# Fitting a nanobody to an RNA 2',3'-cyclic phosphodiesterase

How can a binder grip a surface that mixes small, nonpolar alanines with charged glutamates and arginines? This helix-and-loop site on the Actinocorallia RNA 2',3'-cyclic phosphodiesterase poses that problem.

Target: MRLFAALIPPEEALDELAEALAPVRASWPGLRWLSRGLWHVTLAFYGELDEEALQRLLPGLEQAARGHALDLSLAGAGAFPRGSARSRVVWAGVEGELRALAELAEAAVAAGEAAGARQDPHRDYHAHLTVARSRVPRDLSRLTGHLSGFAGAPWTAGELHLVRSHHGTPRYESLERLPLGRPKAPRSEGPARTNAPRSE

Starting nanobody: QVQLQESGGGLVQSGGSLRLSCAASRNSPILRYMGWYRQAPGNQRELVASIFLNGVIIYVDSVKGRFTISRDIAENTVYLQMNSLNPEDTAVYYCKGGAFVDDIRVSYWGKGTQVTVSS

This is the structural model for those sequences.
């Protein structure tokens, strides 16, 4: 089974992203735009695991999920490789509790390693939601520039998904939905934090 | 530049104990997670244990109940208490630490320390 761990944004956040992408999609029809059903924020990729490895993975993922739920938003865009005129992947950005998100991703990776999943030597984690791929390397900076002003509303990631990837039209099946702890305690005394990271 | 330094490896009899330590270099940021990996000859490097600032601890099944990971956050140091050692625990043990720079995970590795368990 080909498996990965992910967060799936709520429908309202995906609606905002779809709306922001519509004019850009129309201007770049030659890219392979991912269908909305494939949109996710990857925490860890496990590759091909058998049933025994899956049974070893689940307890580790349950441990990883004991953290708090995460307050996130979709915002901005970029391409992979970063800073390259020869990129293949277009993604929507993620903002909010990014340090906690990256720690959850590392715990999800460690759960896979404890289960015997083969992992690449630890690459830097950059939270993102892939929206398109190019069959050939190309300069995607004009495309991502059109999305630089995108800023979605905040949402709470309350579940970690263990997802199976199938052949054919890319299809994802959520095998497990693991609750992330409980939401953070409300910040009753917090100053009005601007959630507009424009010039930082 | 974060550098990780392991210590505490060596030769020990089966059934014995060792305590590994790994400290991050001076001026390192507080690492968000630290852990131990091991590599026996002819094998791939495998996770032994990881410890995270939020209290998450992950062990590989083969060491549960025998090994205990802990850390001193202020000293940016991780420990591995290894009890009831057996010859299958013989490996080079590597320290790993990670930070998040602009929410990008960056990992650091030590040079490793040899643990040899004689029968």
């Amino acid at each position: 089974m080909r498996l990965f761990a992910a967060l799936i944004p709520p429908e309202e956040a995906l609606d905002e992203l779809a709306e922001a992408l519509a004019p850009v999609r129309a201007s770049w029809p030659g890219l392979r735009w991912l269908s909305r059903g494939l949109w996710h924020v990857t925490l860890a990729f496990y590759g091909e695991l058998d049933e025994e490895a899956l049974q070893r993975l689940l307890p580790g993922l349950e441990q990883a999920a004991r953290g708090h739920a995460l307050d996130l938003s979709l915002a901005g865009a970029g391409a992979f490789p970063r800073g390259s005129a020869r990129s293949r992947v277009v993604w929507a950005g993620v903002e909010g509790e990014l340090r906690a998100l990256a720690e959850l991703a590392e715990a999800a990776v460690a759960a896979g390693e404890a289960a015997g999943a083969r992992q690449d030597p630890h690459r830097d984690y950059h939270a993102h939601l892939t929206v398109a791929r190019s069959r050939v390397p190309r300069d995607l900076s004009r495309l991502t520039g059109h999305l630089s002003g995108f800023a979605g509303a905040p949402w709470t990631a309350g579940e970690l998904h263990l997802v199976r990837s199938h052949h054919g039209t890319p299809r994802y099946e959520s095998l497990e939905r693991l609750p992330l702890g409980r939401p953070k305690a409300p910040r009753s005394e917090g100053p009005a934090r601007t959630n507009a990271p424009r010039s930082e | 530049q974060v550098q990780l330094q392991e210590s505490g490896g060596g030769l020990v009899q089966s059934g014995g104990s060792l305590r590994l330590s790994c400290a991050a270099s001076r001026n390192s940021p507080i690492l968000r997670y630290m852990g131990w990996y091991r590599q026996a000859p002819g094998n791939q490097r495998e996770l032994v244990a990881s410890i995270f600032l939020n209290g998450v601890i992950i062990y590989v099944d083969s060491v549960k109940g025998r090994f205990t990971i802990s850390r001193d956050i202020a000293e940016n140091t991780v420990y591995l208490q290894m009890n009831s050692l057996n010859p299958e625990d013989t490996a080079v043990y590597y320290c790993k630490g990670g930070a998040f720079v602009d929410d990008i995970r960056v990992s650091y590795w030590g040079k490793g320390t040899q643990v040899t368990v004689s029968s």

All structures here are computed, as is every verdict on whether binding rises, falls or holds. Numbering runs sequentially along each chain, without an antibody scheme. Mutations are always in the nanobody, and each mutant is compared with the baseline, the best design so far.

## Mutant 1

Q: What do Y33I (CDR1), Y59T (CDR2) and F100N (CDR3) do together?

A: Computed binding drops sharply. In the baseline, Tyr33 rests on target Glu106, Phe100 covers target Ala102 and Glu103, and Tyr59 grazes target Ala114. With all three rings gone, no reliable pose emerges.

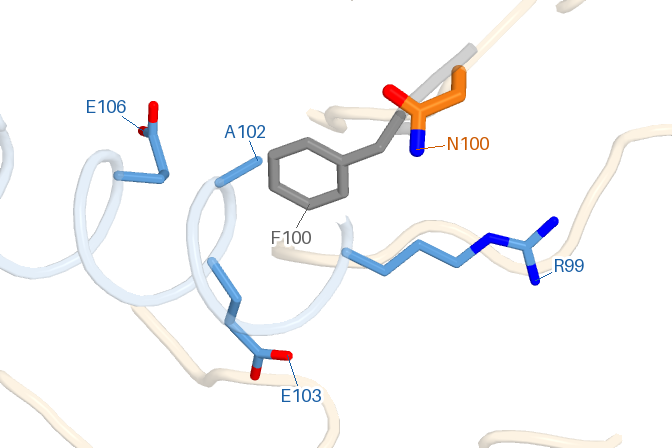
F100N laid onto the earlier pose, with the old side chain gray, the new orange, and target Arg99, Ala102, Glu103 and Glu106 blue. Each close-up shows one of several predicted models, with close polar atoms joined by dashes; the text goes by what most predictions agree on, which may be fewer bonds.

## Mutant 2

Q: How do R32Y (CDR1), F52N and Y59S (CDR2) fare?

A: They are predicted to destabilize the complex severely, and its pose is uncertain. Losing Arg32's salt bridge to target Glu103, or Phe52's packing on target Glu103, Glu106 and Ala107, could be responsible.

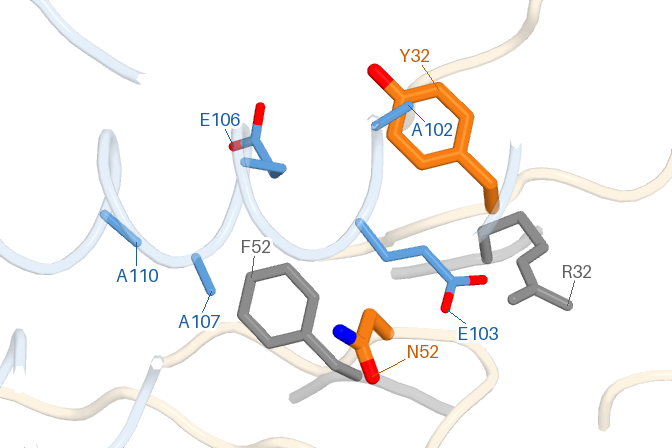
F52N and R32Y near target Glu103, Glu106 and Ala107.

## Mutant 3

Q: What about F52L, L53W and F100L?

A: This mutant is expected to be a much weaker binder. Two packing rings become leucines, while Leu53, whose backbone hydrogen-bonds to target Glu103, gains bulk. No dependable model shows which matters.

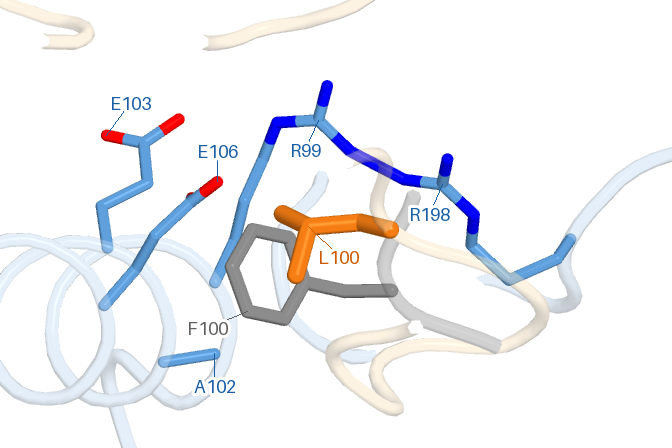
F100L beside target Arg99, Ala102 and Glu103.

## Mutant 4

Q: What does D103G do in CDR3?

A: Computed binding goes down. Asp103 brushes target Arg99, Tyr125 and His126, whereas glycine makes no lasting contact. Such light contacts explain little, but glycine may loosen the loop.

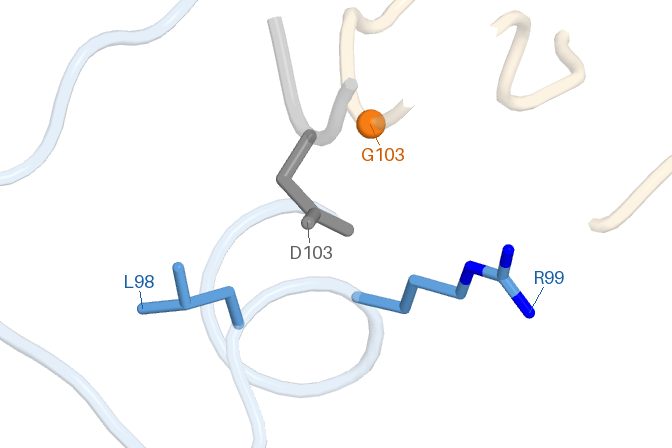
D103G near target Leu98 and Arg99.

## Mutant 5

Q: What happens with F52L alone?

A: It is predicted to be highly deleterious, leaving no credible pose. Leucine is still hydrophobic, so Phe52's broad, flat ring probably matters for covering the target helix around Ala107.

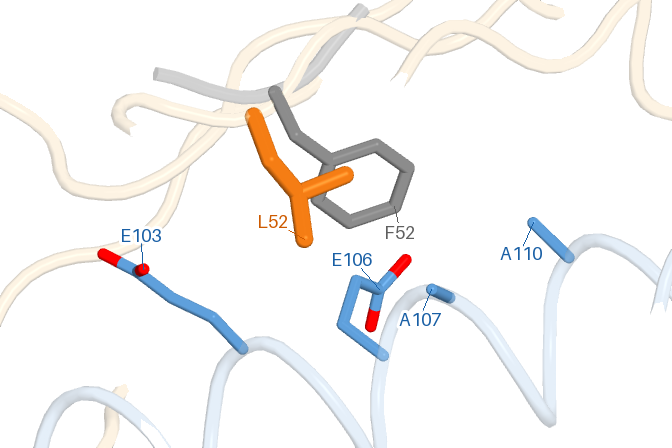
F52L facing target Glu103, Glu106 and Ala107.

## Mutant 6

Q: How does pairing Y33W with Y59T turn out?

A: The pair outperforms in silico and becomes the baseline. Trp33 packs on target Glu106 as tyrosine did, Thr59 gives up the faint touch on target Ala114, and the pose shifts. These contacts do not explain the gain.

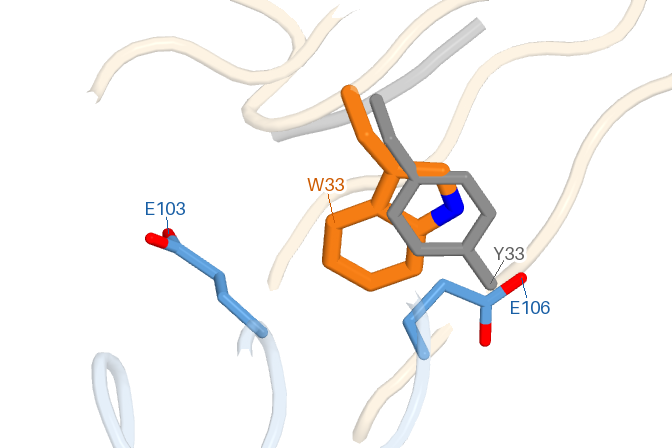
Y33W beside target Glu103 and Glu106.

## Mutant 7

Q: What follows from R32L, F52Y and T59K?

A: The mutant underperforms in silico. Tyr52 keeps the ring's packing and adds a hydrogen bond to the backbone of target Glu106, while Lys59 skims target Ala114. Leu32 loses the salt bridge and most packing with target Glu103, a possible cost.

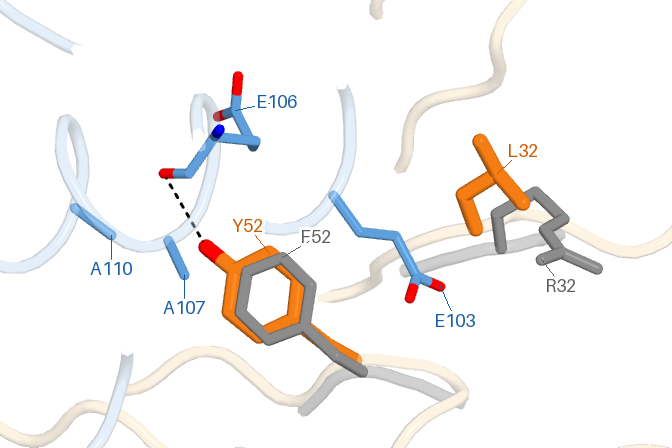
F52Y and R32L with target Glu103, Glu106 and Ala107.

## Mutant 8

Q: What is the effect of V56S in CDR2?

A: Computed binding falls steeply, and the nanobody cannot be placed reliably. Val56 only brushes target residues, including Gln63, Ala64 and Ala107, so contacts hardly explain this. Its branched, nonpolar side chain may support the loop.

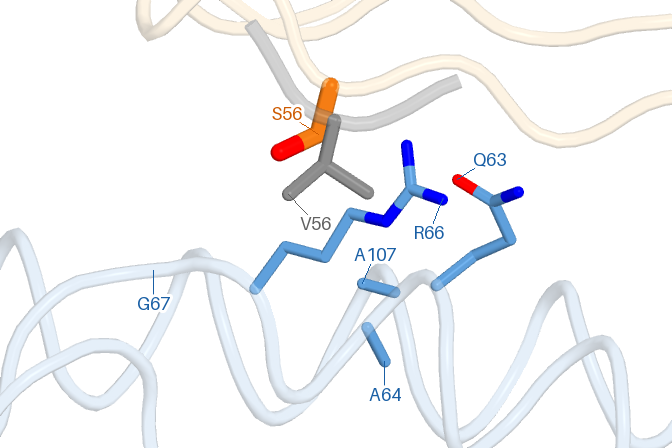
V56S near target Gln63, Ala64 and Ala107.

## Mutant 9

Q: How do W33R, I58V and R105E perform?

A: They are predicted to destabilize the complex greatly, with no trustworthy pose. Trp33's ring disappears, and Ile58, which packs on target Gly60, Gln63, Ala64 and Ala110, shrinks. Arg105's salt bridge to target Glu106 may turn into repulsion.

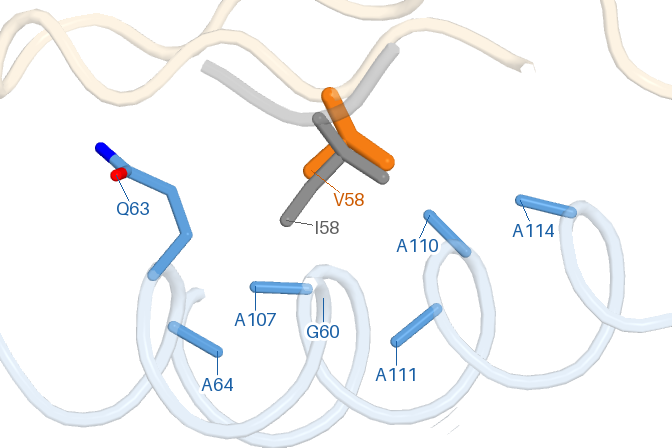
I58V near target Gly60, Gln63, Ala64 and Ala110.

## Mutant 10

Q: What does R105T do by itself?

A: Computed binding rises sharply, making this the baseline. Arg105's salt bridge to target Glu106 and hydrogen bond to target Arg123's backbone vanish. Thr105 instead packs on target Tyr125 and hydrogen-bonds to it, including backbone to backbone. Arg32 and Phe100 gain packing on target Arg99 and Leu98, respectively. This closer fit seems to outweigh the lost charge pair.

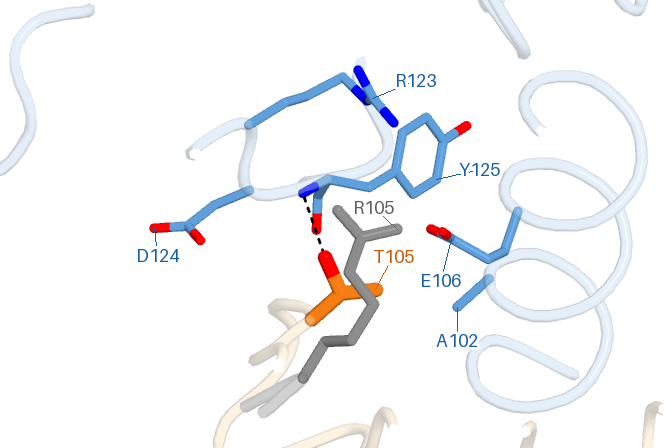
R105T with target Glu106, Arg123 and Tyr125.

## Mutant 11

Q: What comes of F52L, N54I and I104S?

A: A far weaker binder is expected, and its placement is unresolved. Asn54 lightly touches target Gly67 and Glu103 in the baseline, and Ile104 packs on target His126. Given mutant 5, F52L alone could account for the result.

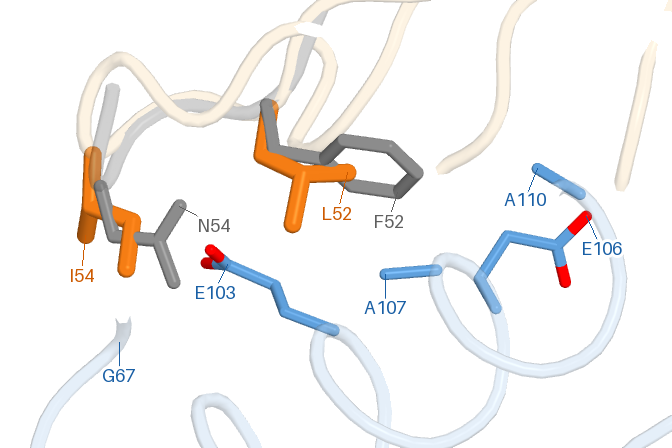
F52L and N54I laid onto the earlier pose, near target Gly67, Glu103 and Ala107.

## Mutant 12

Q: How about L53D, F100Y and T105S?

A: The combination is predicted to be deleterious. Tyr100 preserves packing on target Leu98, Arg99 and Ala102. Asp53 gains a backbone hydrogen bond to target Glu103 but brings like charges together, and Ser105 keeps the backbone pairing with target Tyr125 but loses the other hydrogen bond. Either drawback could contribute.

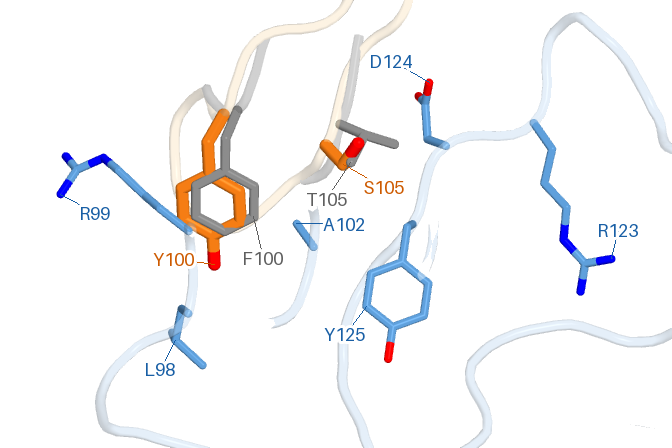
F100Y and T105S with target Leu98, Arg99, Ala102 and Tyr125.

## Mutant 13

Q: What do R32I, W33Y and V106Y achieve?

A: They are predicted to stabilize the complex and are carried forward. Ile32 packs on target Arg99, Ala102 and Glu103, giving up a salt bridge but removing a positive charge near Arg99. Tyr33 stays on target Glu106, and Tyr106 reaches target Asp124, where valine had no steady contact. Thr105 trades some Tyr125 contact for packing on target Glu106, which loses its salt bridge to nanobody Lys96. Added packing may compensate, though no single mutation can be credited.

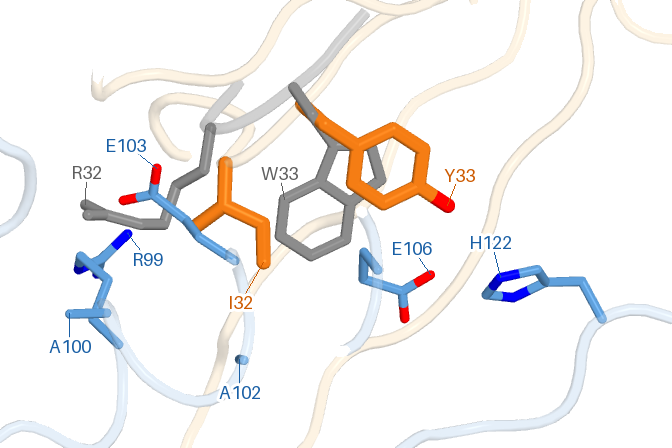
R32I and W33Y with target Arg99, Ala102, Glu103 and Glu106.

## Mutant 14

Q: What results from I32D, Y33D and S50V?

A: Computed binding plunges, and no convincing pose remains. Two packing side chains become acids near target Glu103 and Glu106, plausibly repelling them. Ser50 only grazes target Ala110 in the baseline, and valine's effect is unknown.

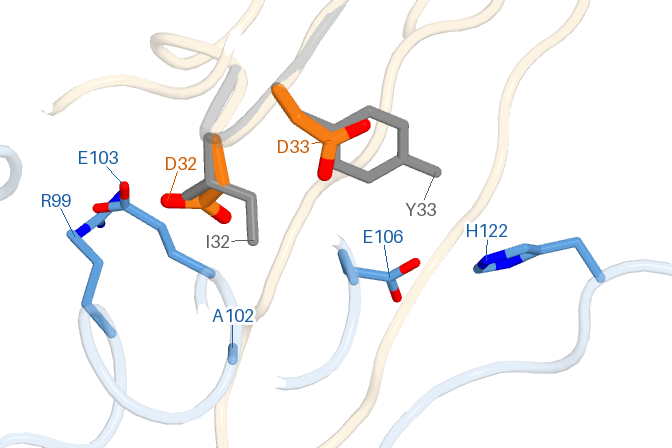
I32D and Y33D laid onto the earlier pose, beside target Glu103 and Glu106.

## Mutant 15

Q: How do I32P, Y33F and T105F compare?

A: They underperform badly in silico. Phe33 stays on target Glu106, and Phe105 keeps the Tyr125 backbone bond while packing more widely. Pro32 loses target Ala102, Leu53 and Asn54 lose contacts with target Glu103, and Asp103 swaps target Leu98 for His126. Proline or the bulky Phe105 may disturb the fit.

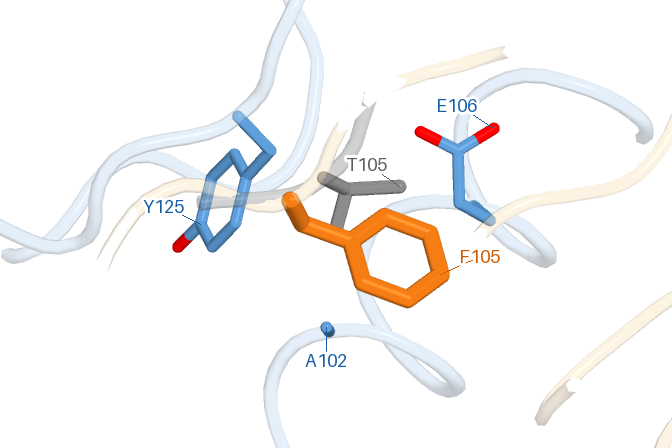
T105F with target Ala102, Glu106 and Tyr125.

## What the target wants

Mutant 13 is the best overall, expected to bind much more strongly than the start. It carries R32I, Y59T, R105T and V106Y.

Final nanobody: QVQLQESGGGLVQSGGSLRLSCAASRNSPILIYMGWYRQAPGNQRELVASIFLNGVIITVDSVKGRFTISRDIAENTVYLQMNSLNPEDTAVYYCKGGAFVDDITYSYWGKGTQVTVSS

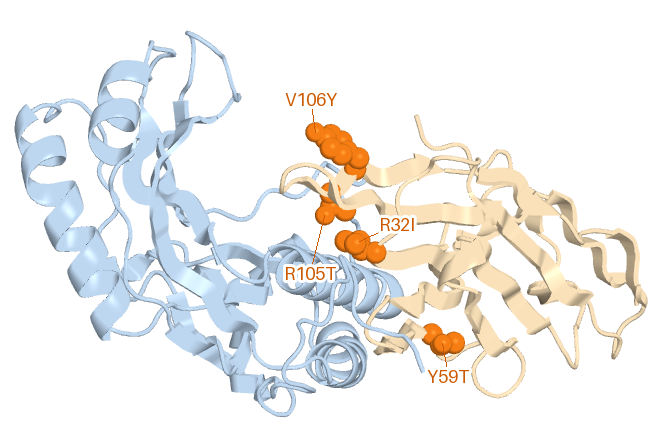
The final complex, with the target pale blue, the nanobody pale orange, and side chains that differ from the start as orange spheres.

The predictions favor covering the target helix from Leu98 to Ala114 with nonpolar and aromatic nanobody side chains: Ile32, Tyr33, Leu47, Phe52, Ile58 and Phe100. Tyr37 adds a hydrogen bond to target Glu113, and the backbones of Leu53 and Asn54 bond to target Glu103. Against the target's Asp124–His126 loop, they favor Ile104 and Tyr106 for packing and Thr105 for backbone pairing.

Single mutations argue against leucine at nanobody position 52, serine at 56 and glycine at 103. Combined mutations suggest, less firmly, avoiding acids near target Glu103 and Glu106. Despite those glutamates, the predictions favor close packing over keeping the starting salt bridges.